# Side-chain choices for a nanobody against a Sphingobium UrcA family protein

The site on this UrcA family protein from Sphingobium posed a problem of mixed chemistry. Its largely helical surface set leucine, methionine and aromatic side chains among arginines and acids. A binder had to cover the hydrophobic patches without burying a charged or polar group that lacked a partner.

Target sequence: MKAGLTLVMGILAAMSALPASAQKMSGKQAAQPIALSAEEIPATDRFAGLLTRYRNCVLAEVEAAPLGIQETMAREAMAACAISRGELRSQLFSDIREKRPKVGNAVALVSADYGVAQVDPMIEQAAIDWAHRRYARNMY

Starting nanobody: QVQLQESGGGLVQAGGSLRLSCAASGSISSYALFGWYRQAPGKQREFVAISWGGLTLYAGSVKGRFTISRDNAKNTVYLQMNSLEPEDTAVYYCNVFEGPDGYWGQGTQVTVSA

All structures and binding effects described here came from a prediction model, and none was measured in a laboratory. Residues are numbered sequentially along each chain, without an antibody numbering scheme. Each mutant was built on the baseline, the best design up to that point, and compared with it.

In the starting model, the binder's CDR1 and CDR3 loops met around the target's R55 and reached its D129, W130 and R133. CDR2 covered the target's F47, L51, M122 and I123, while the framework touched the stretch from A38 to A48.

## CDR1 and CDR3 around the target's R55

S27W with L33D: predicted binding deteriorated sharply versus the baseline. The binder's S27 had only grazed the target's R133, whereas L33 had rested against the target's T52 and R55. The mutant could not be placed reliably. An aspartate near an arginine can look attractive, but this one may have replaced useful hydrophobic contact with a charge that was costly to bury. The bulky tryptophan could also have been responsible, and both mutations were dropped.

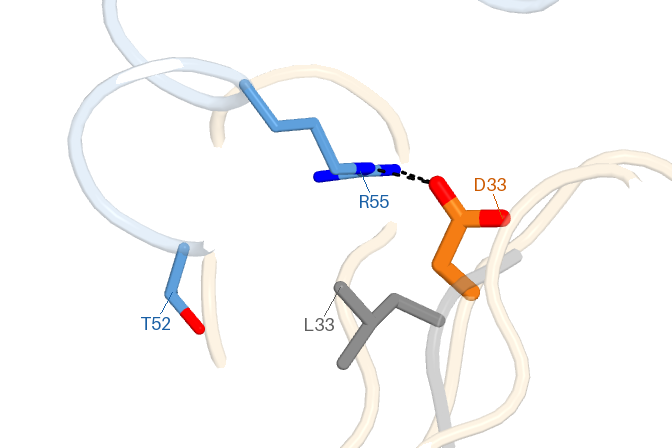
L33D beside the target's T52 and R55, with the old side chain in gray, the new one in orange and target residues in blue. Only one of the repeated predictions is pictured each time, with dashes for its possible hydrogen bonds; the description keeps to bonds found in a majority of the models.

F97V greatly weakened predicted binding and was discarded. The binder's F97 had lain against the target's T52 and N56, with its backbone hydrogen-bonded to R55. With valine, the model found no dependable binding arrangement. A short side chain that branches next to the backbone may have failed to reach N56, or may have disturbed the shape of the loop.

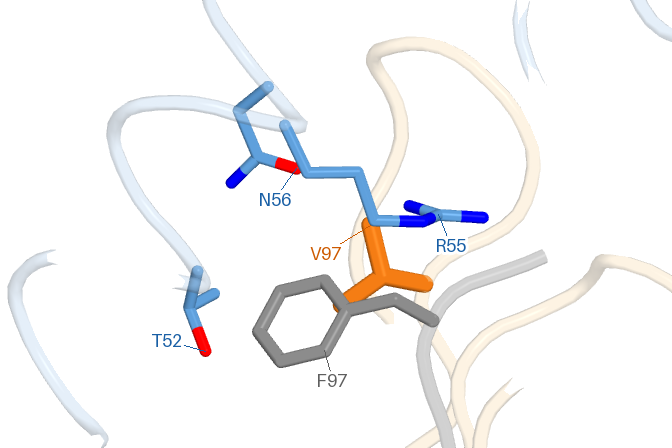
F97V with the target's T52, R55 and N56.

The model returned essentially unaltered binding for P100L. Leucine kept the proline's contacts with the target's L59, A60 and W130 and added N56, while the binder's F47 gained the target's T44. However, CDR1 lost the hydrogen bonds from S29 to the target's D129 and from the Y31 backbone to R55, along with L33's contact with T52. The gains and losses plausibly cancelled, and the baseline kept proline.

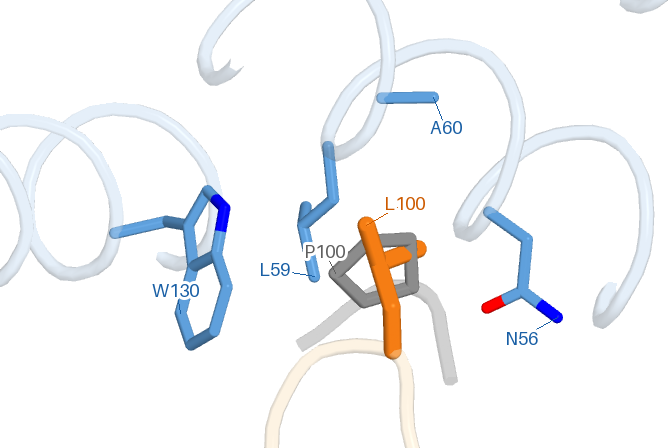
P100L with the target's N56, L59, A60 and W130.

When S29D and G99N were introduced, the predicted verdict was severe impairment. The binder's S29 had hydrogen-bonded to the target's D129 and touched R133, and the G99 backbone had bonded to R55. No trustworthy pose emerged, and the pair was rejected. Glycine allows close approaches and backbone angles that other residues resist, so asparagine may have fitted poorly, although this mutant alone could not separate the two effects.

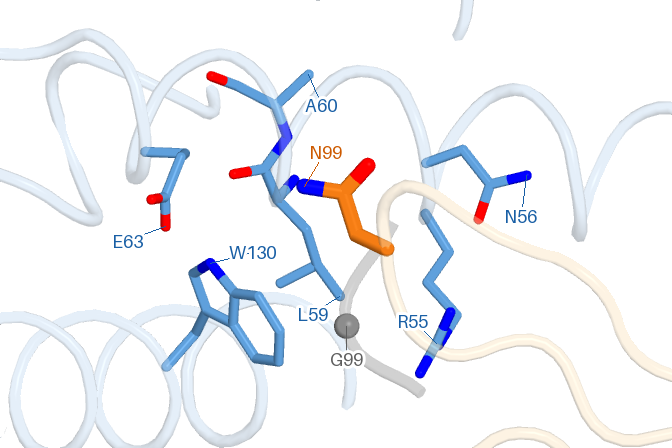
G99N with the target's R55, N56, L59, A60, E63 and W130.

S29D alone: modelled binding fell plainly below the baseline, and serine was retained. Aspartate formed a salt bridge with the target's R133 but gave up the hydrogen bond to D129, and the binder's I50 lost the target's A48. Placing one acid beside another probably cost more than the salt bridge repaid. The milder loss also suggested that G99N had added to the damage in the previous mutant.

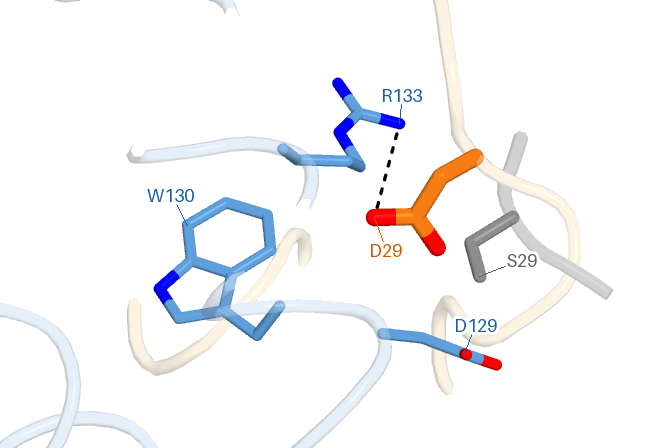
S29D with the target's D129, W130 and R133.

## CDR2 and the CDR3 backbone

L55S had no appreciable effect on predicted binding and was not adopted. Serine still touched the target's M122, as the binder's leucine had. Nearby, the binder's L57 picked up the target's A48 as I50 lost it, and the binder's F47 lost A43. In this baseline, position 55 apparently did not need a large hydrophobic side chain.

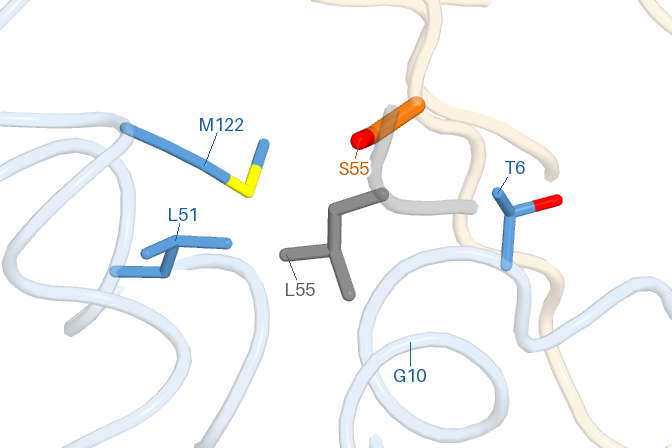
L55S with the target's T6, G10, L51 and M122.

Model output for T56R with G99L showed heavily impaired binding. The binder's T56 had made only glancing contact with the target's A38, while G99 had supplied a backbone bond to R55. The mutant had no reliable pose and was set aside. Crowding at position 99 was again a candidate explanation, but the long, charged arginine could not be excluded.

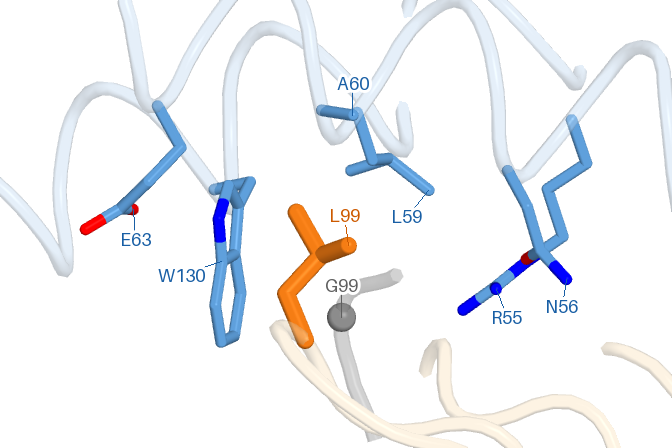
G99L laid onto the baseline's pose, with the target's R55, N56, L59, A60, E63 and W130.

## Side chains facing the target's N56, L51 and M122

With F97Q introduced, the prediction was improved binding, and this mutant became the baseline. Glutamine preserved the contact with the target's T52 and the backbone bond to R55. Where the phenyl ring had merely leaned on the target's N56, the amide formed a hydrogen bond. That polar match probably outweighed the loss of contact between the binder's L33 and T52. Taken with the valine result, it suggested that both reach and polarity mattered here.

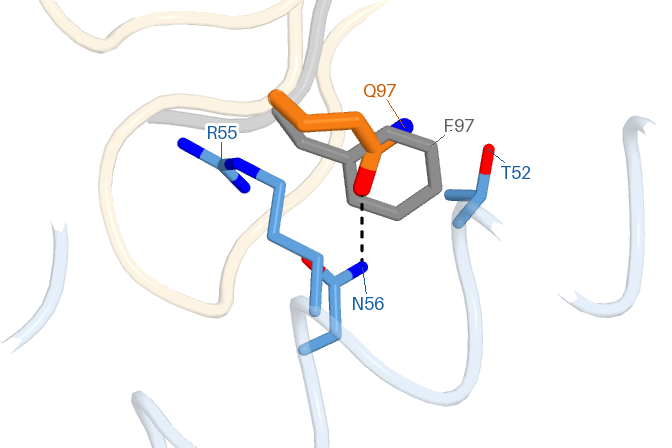
F97Q with the target's T52, R55 and N56.

L57F with P100L: predicted binding improved over the baseline, and both were carried forward. The binder's F57 kept the contact with the target's F47 and extended to L51, a hydrophobic pairing well suited to an aromatic ring. L100 covered the target's L59, A60 and W130, as proline had.

Elsewhere, the binder's Y31 gained the target's M122 but lost its backbone bond to R55, and the binder's F47 gained T44. The binder's S29 and E98 stopped packing against R133 and W130, respectively. The earlier neutral result for P100L pointed toward L57F as the source of the gain, but L57F was never tried alone and the baseline had since changed.

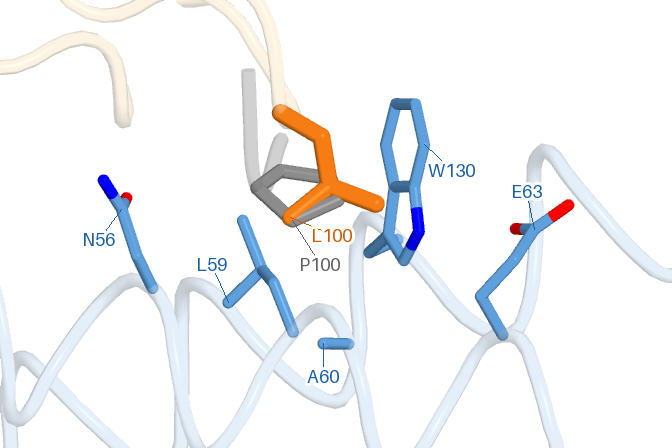
P100L with the target's N56, L59, A60, E63 and W130.

L33H with G99W weakened modelled binding drastically, and neither was kept. Histidine touched the target's L51 and T52 as well as R55. Tryptophan preserved the backbone bond to R55 and spread over the target's L59, W130 and R133. In CDR1, Y31 regained its bond to R55 but lost the target's M122 and Q125, and S29 lost D129. The two rings may have added local contact at the price of displacing CDR1, though neither could be blamed individually.

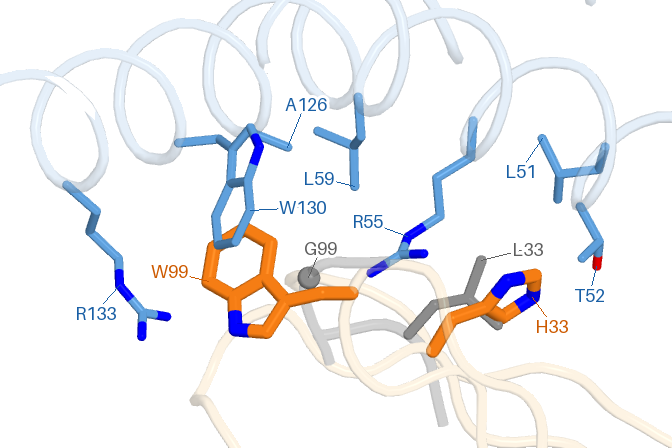
G99W and L33H with the target's L51, T52, R55, L59, A126, W130 and R133.

The model reported improved binding for F34V with W52L, which together entered the baseline. The binder's position 34 made no consistent target contact with either side chain. At position 52, leucine kept the target's M122 and I123 but gave up the tryptophan's contacts with L51 and R55. The binder's L55 then reached the target's E39, Q118 and V119, while contacts from the binder's Y31 to M122, F47 to T44 and I50 to A48 disappeared. Less bulk may have let CDR2 settle more closely, although F34V could have contributed by reshaping the nanobody internally.

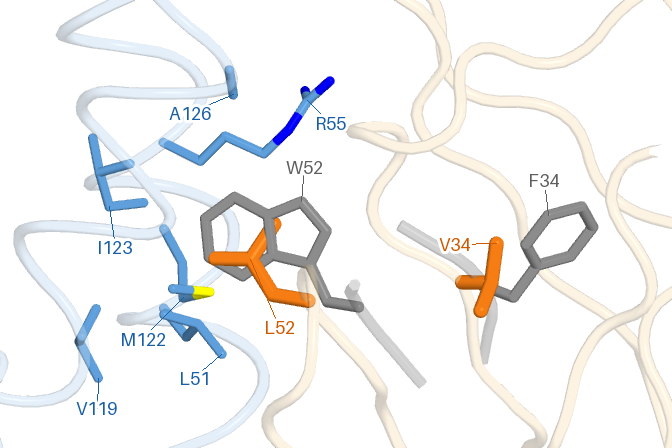
W52L and F34V with the target's L51, R55, V119, M122, I123 and A126.

## Polar contacts and their neighbours across the three loops

When S29G was introduced, the computed verdict was no real change, so serine stayed. Glycine lost the hydrogen bond to the target's D129, and the binder's F57 lost contact with E39. In exchange, the binder's Y31 recovered its backbone bond to R55 and L100 touched N56. The serine's bond therefore looked dispensable, which suggested that S29D had suffered mainly from its added charge.

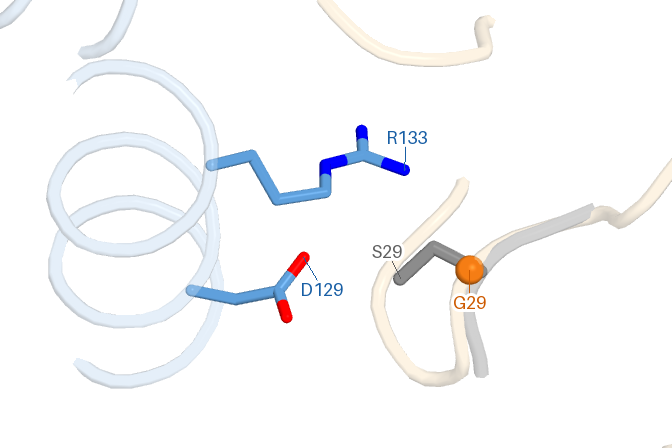
S29G with the target's D129 and R133.

A32V: predicted binding held steady versus the baseline, which kept alanine. Both side chains only brushed the target's R55, so the added methyl groups found little to cover. The binder's K63 gained the target's I41, while S29 lost its bond to D129 and L100 lost W130.

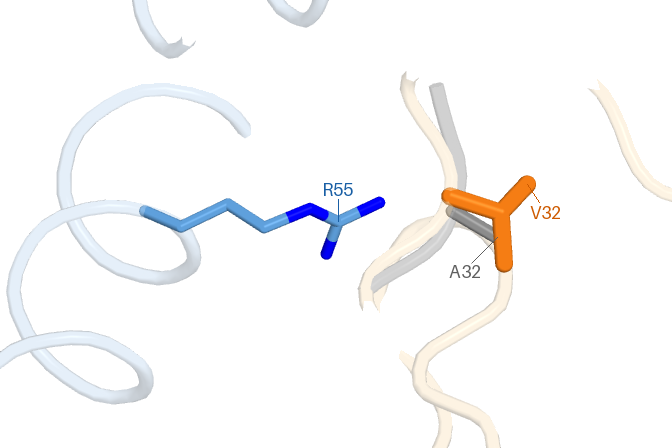
A32V with the target's R55.

Q97N with D101G had little effect on predicted binding and was not taken forward. The shorter asparagine lost contact with the target's T52 but kept both the hydrogen bond to N56 and the backbone bond to R55. The binder's position 101 had no persistent target contact before or after. The result was consistent with the amide being the useful feature at position 97.

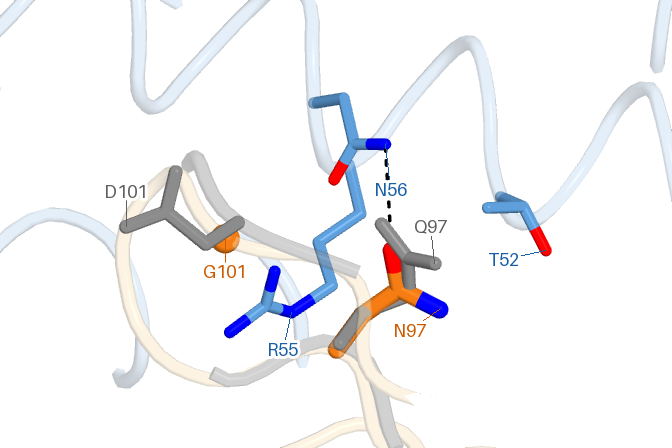
Q97N and D101G with the target's T52, R55 and N56.

Model output for L52D with Q97F showed plainly impaired binding, and the baseline stood. Aspartate touched the target's M122 but lost I123, putting a charge against a hydrophobic patch. Phenylalanine packed against T52 and N56 and kept the backbone bond to R55, but could not hydrogen-bond to N56. The binder's L55 and T56 also lost their hold on the target's E39, while its F47 gained T44 and L100 gained N56. Reversing F97Q probably explained part of the loss, leaving the aspartate's share uncertain.

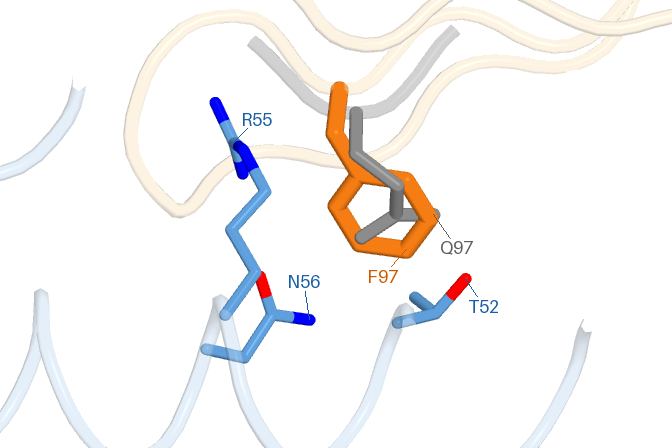
Q97F with the target's T52, R55 and N56.

## The interface as a whole

The best design carried F34V, W52L, L57F, F97Q and P100L. It was predicted to bind far better than the starting nanobody, with a confidently modelled interface.

Final nanobody: QVQLQESGGGLVQAGGSLRLSCAASGSISSYALVGWYRQAPGKQREFVAISLGGLTFYAGSVKGRFTISRDNAKNTVYLQMNSLEPEDTAVYYCNVQEGLDGYWGQGTQVTVSA

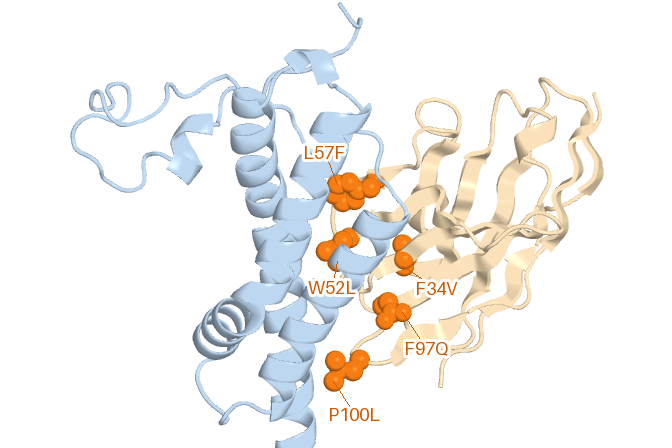
The whole final complex, with the target in pale blue, the binder in pale orange and side chains that differ from the start as orange spheres.

Around the target's R55 and N56, the predictions favored an amide at binder position 97, with glutamine best supported, and leucine at 33 and glycine at 99. Every replacement at those last two positions fared badly, though always alongside a second mutation. Either leucine or proline at 100 suited the target's L59, A60 and W130.

On the hydrophobic patch, they favored leucine at binder position 52 against the target's M122 and I123, and phenylalanine at 57 against F47 and L51, each adopted as part of a pair. Several unmutated binder residues also carried the modelled interface: Y31 packed on the target's Q125, A126 and D129, E98 formed a salt bridge with R133, and F47, T56, Y58 and K63 made hydrogen bonds along the stretch from E39 to D45.

The predictions argued against valine at binder position 97, an acid at 29 beside the target's D129 and, less certainly, acids at 33 or 52 and bulk at 99. Overall, they favored hydrophobic side chains sized to fit and neutral hydrogen-bonding groups facing polar partners, while extra bulk or a new salt bridge was no guarantee of a gain.